# An antibody Fv against a Brevibacillus SPOR domain-containing protein

Let's begin with an arginine. It sits on a loop just ahead of a helix in our target, a SPOR domain-containing protein from Brevibacillus, and both chains of our starting antibody reached it. Every structure and outcome I'll describe was computed, and none was measured in an assay.

Here is the target: MWVKWVSIHQSYGLPRAAEDYRQRLKLAHIRSRITSKKSGATFIYNLQVPIGEKDRALQVLHTMKKEMQL

And here is the starting design: VH: EVQLVQSGAEVKKPGESLKISCKGSGYLSDVHFFGWVRQMPGKGLEWMGYIRPFFSLTRYSEKFKVQVTISADKSISTAYLQWSSLKASDTAMYYCARGKRPPSGSLGIDVWGQGTLVTVSS VL: DIVMTQTPLSLSVTPGQPASISCRSSQSFEGYEGNSFLHWYLQKPGQSPQLLIYEVSKRFSGVPDRFSGSGSGTDFTLKISRVEAEDVGVYYCMQSLQDPLTFGQGTKVEIK

H: and L: mark the binder's heavy and light chains, each numbered sequentially. Residues without a prefix are the target's.

Our arginine was R16. Beside it, the light chain met Y12 through L14, while the heavy chain covered D20, Q23 and R24 on one helix and the C-terminal stretch from M64 to L70. Each round started from the best design so far, which I'll call the parent.

## Round 1: L:E33->L

We start in CDR-L1, where L:E33 lay against Y12. With leucine in place, predicted binding fell sharply. The variant had no reliable pose, so I can only suggest that this spot preferred a polar or charged side chain.

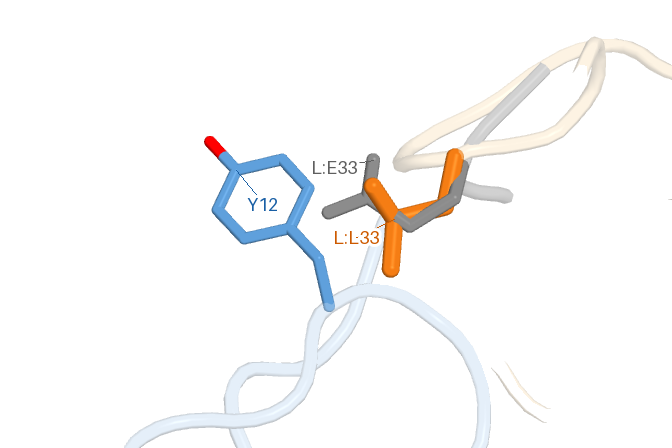
L:E33->L near Y12, laid onto the parent's pose, with the old side chain gray, the new one orange and the target blue. Dashes in these pictures mark polar contacts in a single prediction; the text follows the consensus of the predictions, so the two can differ.

## Round 2: L:Y32->M

Next door, L:Y32 rested on G13 and L14. Methionine was predicted to make a looser binder than the parent. Losing the ring's contacts may have mattered, but the pose was too uncertain to tell.

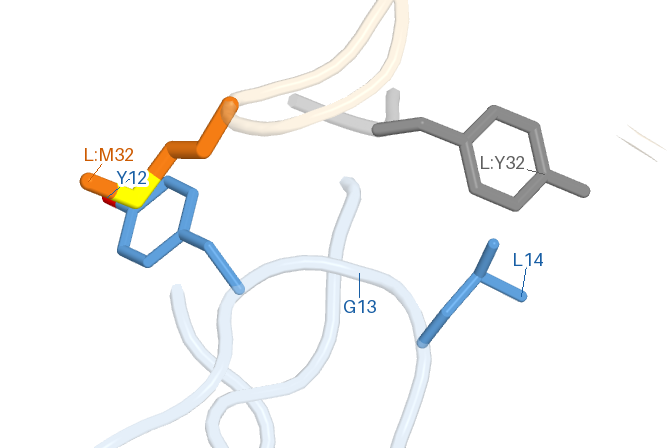
L:Y32->M laid onto the parent's pose, beside Y12, G13 and L14.

## Round 3: L:S96->G

In CDR-L3, L:S96 hydrogen-bonded to R16 through its backbone. Modelled binding under glycine was preserved. So was the bond, which presumably needed no side chain. A tie, here and later, left the parent unchanged.

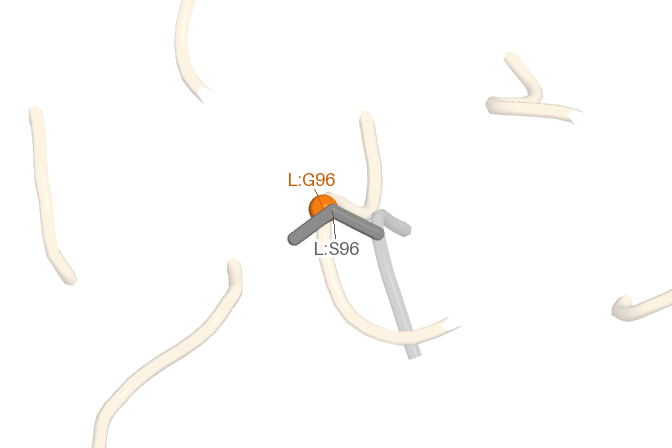
L:S96->G, with no target residue near enough to draw.

## Round 4: H:G108->I

H:G108, in CDR-H3, only grazed L70. With isoleucine in place, computed binding rose, and this became the parent. H:I108 packed against L70 as H:K100 let go of it, and H:F55 picked up D20. The branched side chain probably gave the terminal leucine a hydrophobic surface that glycine could not.

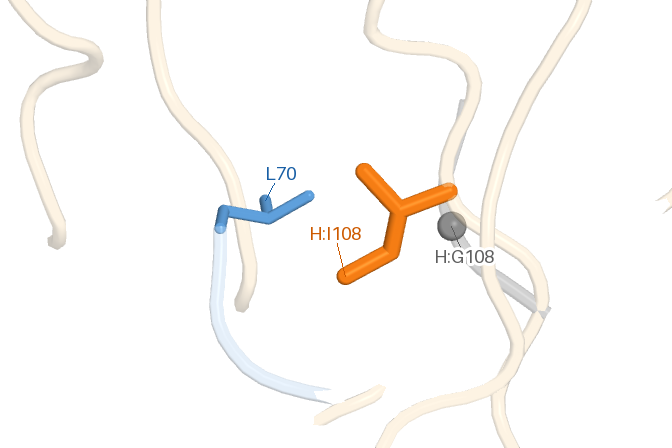
H:G108->I beside L70.

## Round 5: H:R101->N, H:G105->K and L:L97->W

H:R101 formed a salt bridge with D20 and leaned on R16 despite their like charges. The backbones of H:G105 and L:L97 both bonded to R16. Together, the edits were predicted to make a far looser binder. No dependable pose emerged; a lost salt bridge and crowding around R16 were both plausible causes.

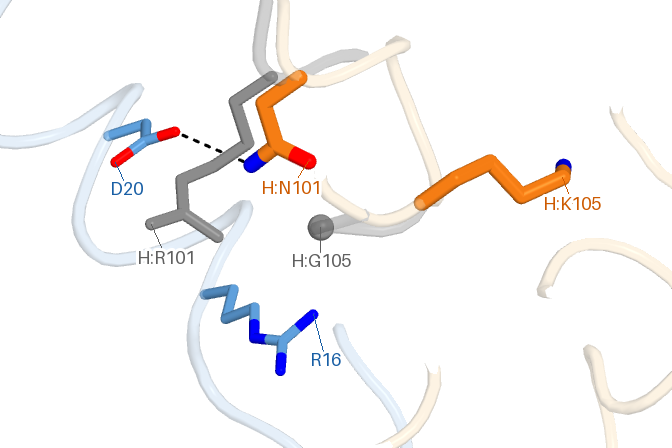
H:R101->N and H:G105->K with R16 and D20.

## Round 6: H:V31->N, H:G105->Q and L:L97->Q

H:V31, in CDR-H1, nestled against M64, E67 and M68, while the other two made those backbone bonds to R16. Predicted binding under these three amides was severely impaired, and the pose was unresolved. A polar group may have suited the methionines poorly, but I can't single out one edit.

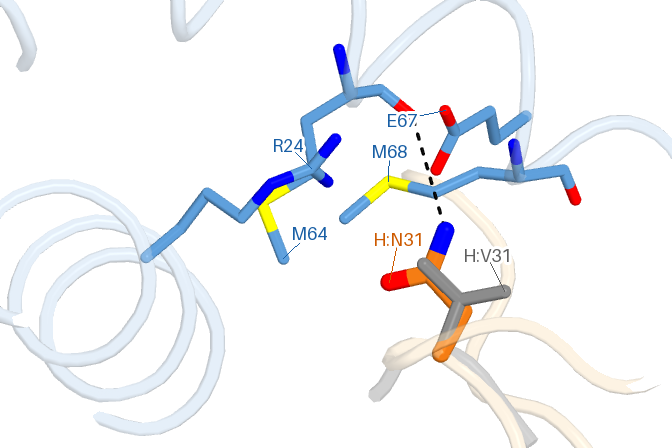
H:V31->N with R24, M64, E67 and M68.

## Round 7: H:P103->I

Back in CDR-H3, H:P103 touched M68. With isoleucine in place, modelled binding stayed level. The new side chain touched K65 instead, apparently an even trade.

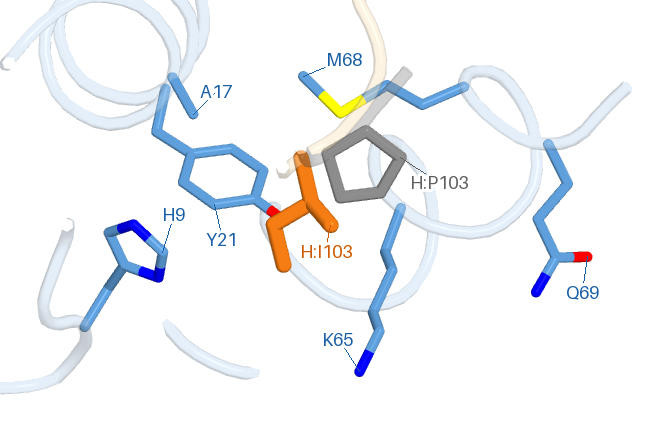
H:P103->I among target residues including Y21, K65 and M68.

## Round 8: H:R101->T, H:P102->R and L:Y32->P

H:R101 still sat against R16 and paired with D20, H:P102 just brushed M68, and L:Y32 had no steady contact in this parent. The combination was predicted to make a tighter binder, and all three edits were carried forward.

Now H:T101 hydrogen-bonded to D20, H:R102 bonded to the backbone of M68, and L:P32 lay on Y12. R16 lost its bond to L:L97 but gained packing from H:L107 and a salt bridge with L:D99. Any of these gains could have contributed.

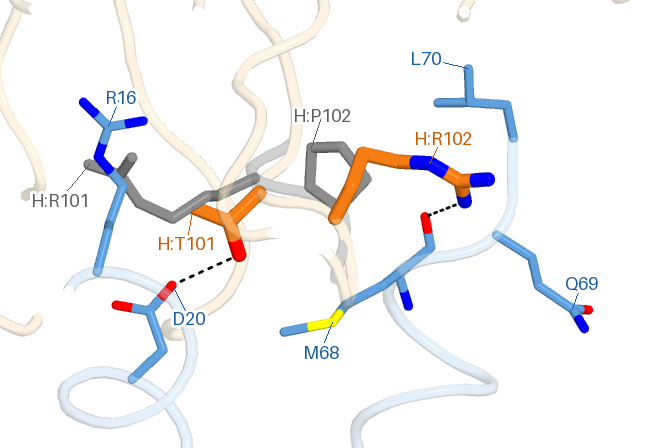
H:R101->T and H:P102->R with R16, D20, M68, Q69 and L70.

## Round 9: H:P103->L

By now H:P103 touched both K65 and M68. Computed binding under leucine was badly impaired. Leucine kept both partners and added Y21, but packing was lost between H:T101 and D20 and between L:F37 and L14. Perhaps its shape displaced the loop; since isoleucine had been tolerated in an earlier parent, I wouldn't simply blame losing proline.

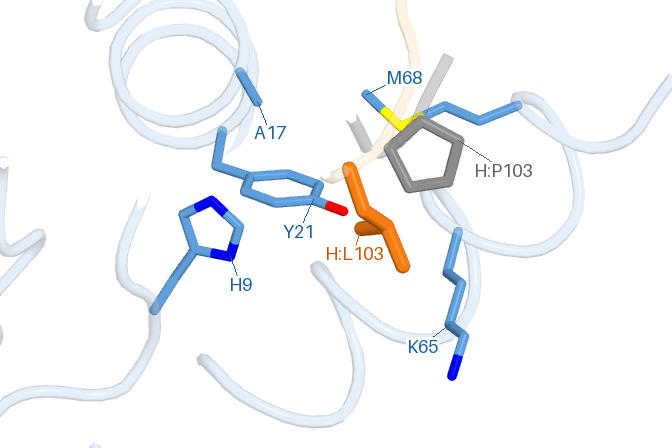
H:P103->L with H9, A17, Y21, K65 and M68.

## Round 10: H:Y27->W, H:I108->L and L:Y54->T

H:Y27 hardly reached E67, while H:I108 and the framework residue L:Y54 both pressed on L70. With these edits in place, predicted binding fell. Tryptophan did pack against E67, but neither of the other new residues held L70. H:K100 also exchanged its bonds to the E67 and Q69 backbones for one to L70's. I suspect the lost packing around L70, though the edits weren't separated.

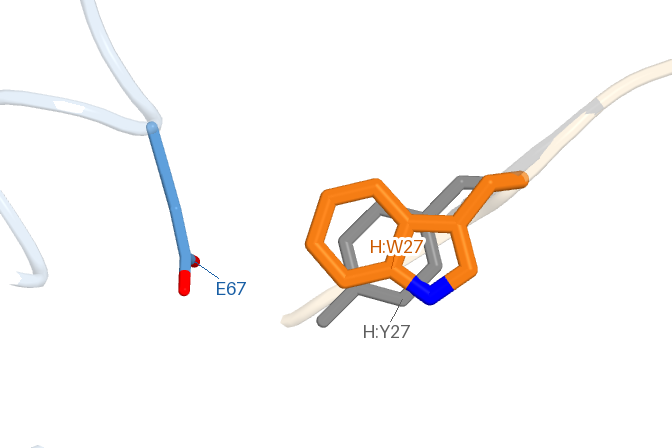
H:Y27->W beside E67.

## Round 11: H:S106->R

H:S106 made only glancing contact with R16. Arginine was expected to make the binder neither tighter nor looser. It reached L14, and H:Y50 bonded to R16, but H:R52 came near that like charge and some packing on L14, D20 and L70 was lost. The effects seemed to cancel.

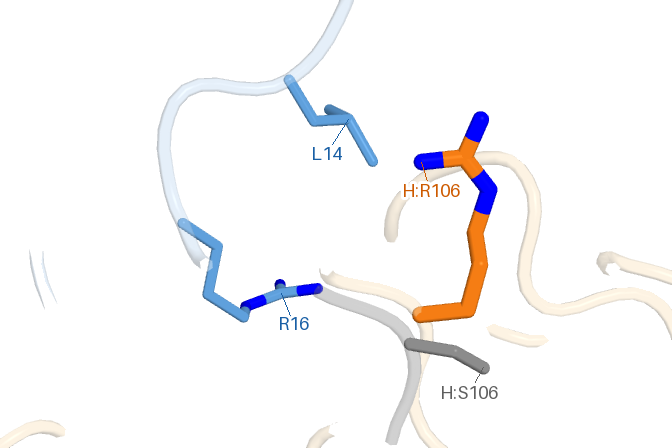
H:S106->R with L14 and R16.

## Round 12: H:D30->K

H:D30 had mixed company: a salt bridge with R24 and a nearby like charge in E67. Modelled binding under the charge reversal was impaired. Lysine lay along R24 and L27 without the bridge, and H:T101 lost hold of D20. Pairing with R24 was probably worth more than relieving the repulsion from E67.

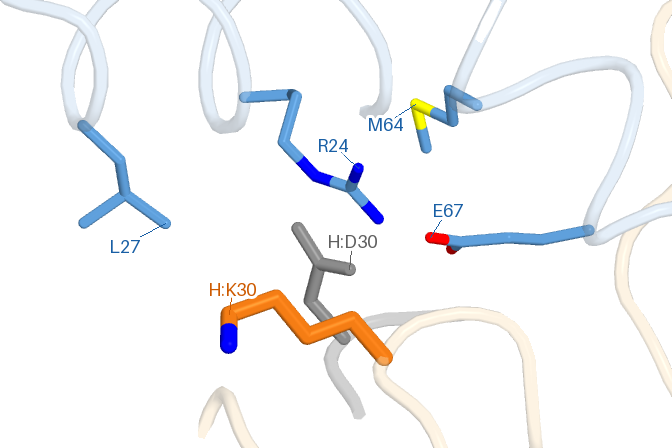
H:D30->K with R24, L27, M64 and E67.

## Round 13: H:F33->E

H:F33 had no consistent contact with the target. With glutamate in place, computed binding fell steeply. That happened despite a new salt bridge to R16, and the losses included H:G105's backbone bond to the same arginine. My reading is that the ring supported the binder's own loops, and a charge was a poor substitute.

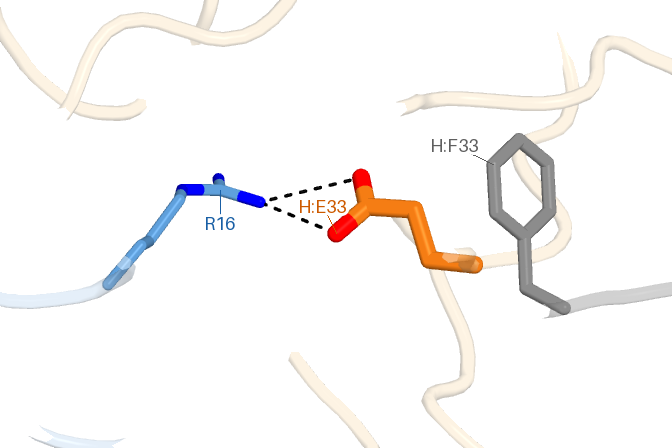
H:F33->E beside R16.

## Round 14: H:V31->Y, H:P103->I and H:G105->V

H:V31 sat on M64, E67 and M68, H:P103 touched K65 and M68, and H:G105's backbone bonded to R16. The three larger residues were predicted to make a much looser binder. Crowding was a reasonable guess, but there was no trustworthy pose to check it against.

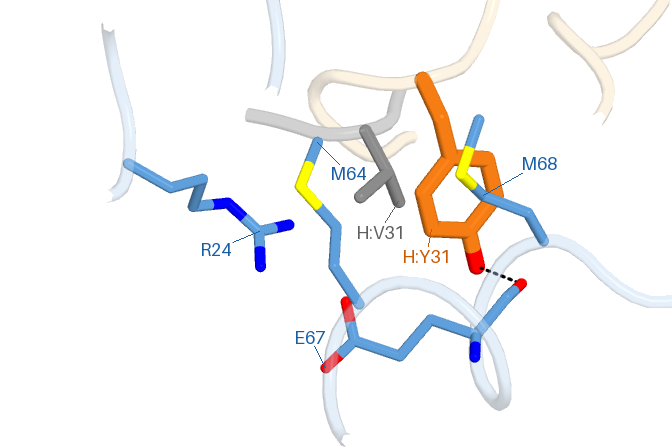
H:V31->Y with R24, M64, E67 and M68.

## Round 15: H:T101->R

H:T101 touched and hydrogen-bonded to D20. Predicted binding under the return to arginine was improved, giving us a new parent. H:R101 formed a salt bridge with D20 and stretched across R16, A17 and M68. Meanwhile R16 traded H:G105 and H:L107 for L:F37 and L:L97. Charge and reach probably both helped, which suggests that round 8 owed its gain to one or both of its other edits.

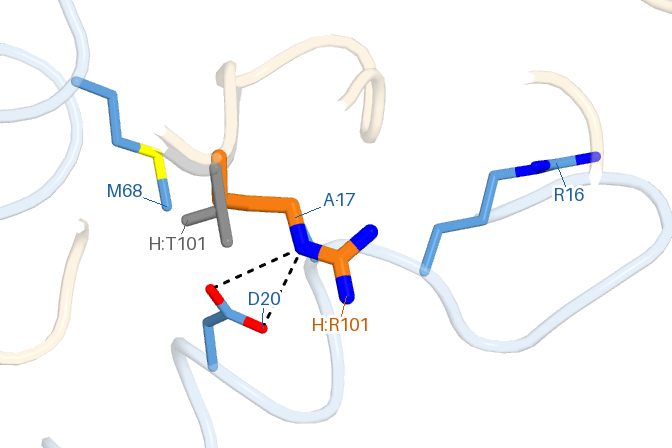
H:T101->R with R16, A17, D20 and M68.

## Round 16: H:Y27->S

H:Y27 still only skimmed E67. With serine in place, modelled binding held level. Serine made no steady contact, so there had apparently been little to lose.

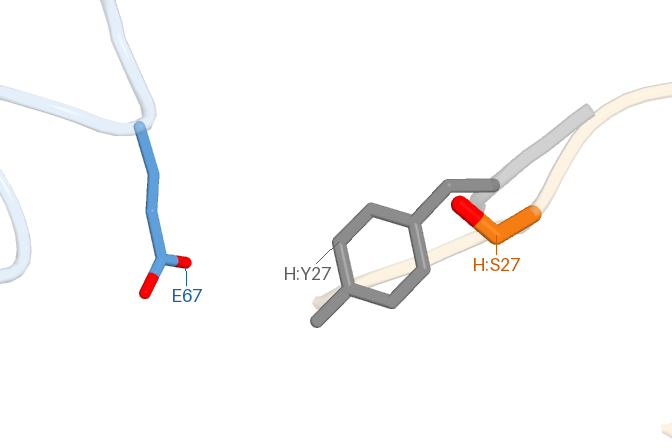
H:Y27->S beside E67.

## Round 17: H:D30->T, H:R101->T and H:R102->S

H:D30 paired with R24, H:R101 paired with D20 amid broad packing, and H:R102 held the M68 backbone and L70. Removing all three charges was predicted to make a looser binder. H:T30 still hydrogen-bonded to R24, but the other two scarcely reached the target. The lost salt bridges and shorter reach likely shared the cost.

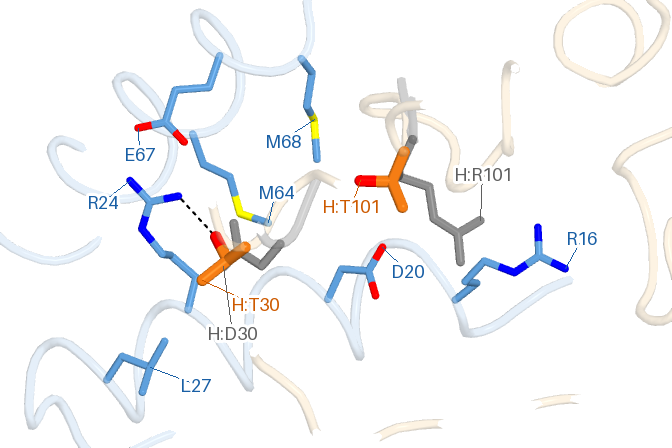
H:D30->T and H:R101->T among target residues including R16, D20, R24 and M68.

## Round 18: H:Y27->F

We return to H:Y27 and its faint touch on E67. Computed binding under phenylalanine was preserved. Like serine, it found no lasting contact, consistent with a position at the edge of the site.

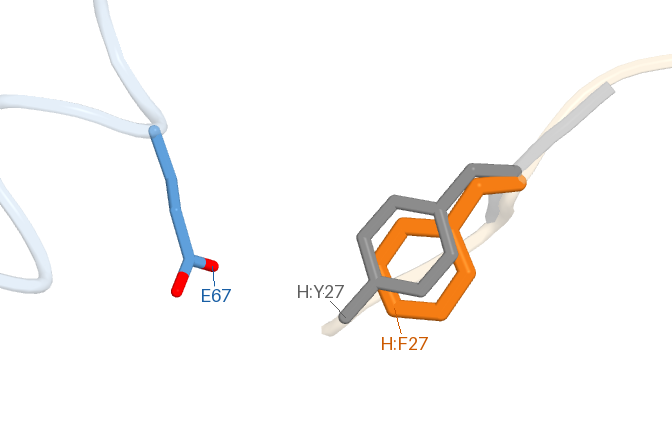
H:Y27->F beside E67.

## The design with H:P102->R, H:G108->I and L:Y32->P

The overall best came from round 15. It had a confidently modelled interface and was predicted to bind far better than the start.

Here is its sequence: VH: EVQLVQSGAEVKKPGESLKISCKGSGYLSDVHFFGWVRQMPGKGLEWMGYIRPFFSLTRYSEKFKVQVTISADKSISTAYLQWSSLKASDTAMYYCARGKRRPSGSLIIDVWGQGTLVTVSS VL: DIVMTQTPLSLSVTPGQPASISCRSSQSFEGPEGNSFLHWYLQKPGQSPQLLIYEVSKRFSGVPDRFSGSGSGTDFTLKISRVEAEDVGVYYCMQSLQDPLTFGQGTKVEIK

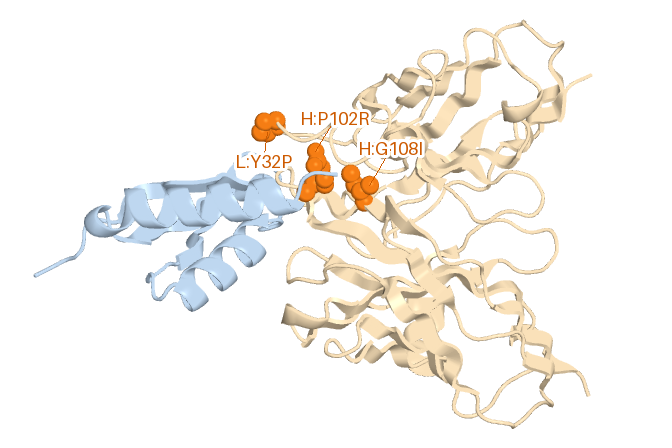
The whole final complex, target pale blue and binder pale orange, with side chains that differ from the start as orange spheres.

So what did this target want from a binder? At its C-terminal end, the predictions favored hydrophobic cover: compact H:V31 on M64 and M68, H:P103 on K65 and M68, and H:I108 with aromatic L:Y54 on L70. The long, basic H:K100 and H:R102 added hydrogen bonds to the backbone there.

On the other helix, they favored complementary charges, with H:R101 and H:R52 on D20 and acidic H:D30 on R24. On the loop, L:P32 met Y12, and our opening arginine was held by the ring of L:F37 and the backbone of L:L97.

They disfavored leucine in place of L:E33 or H:P103, a positive charge at H:D30, and a negative one at H:F33. Every combination that enlarged H:G105 also fared badly, though that edit was never tried alone. Above all, the predictions favored judging a new contact by what it cost the rest of the interface.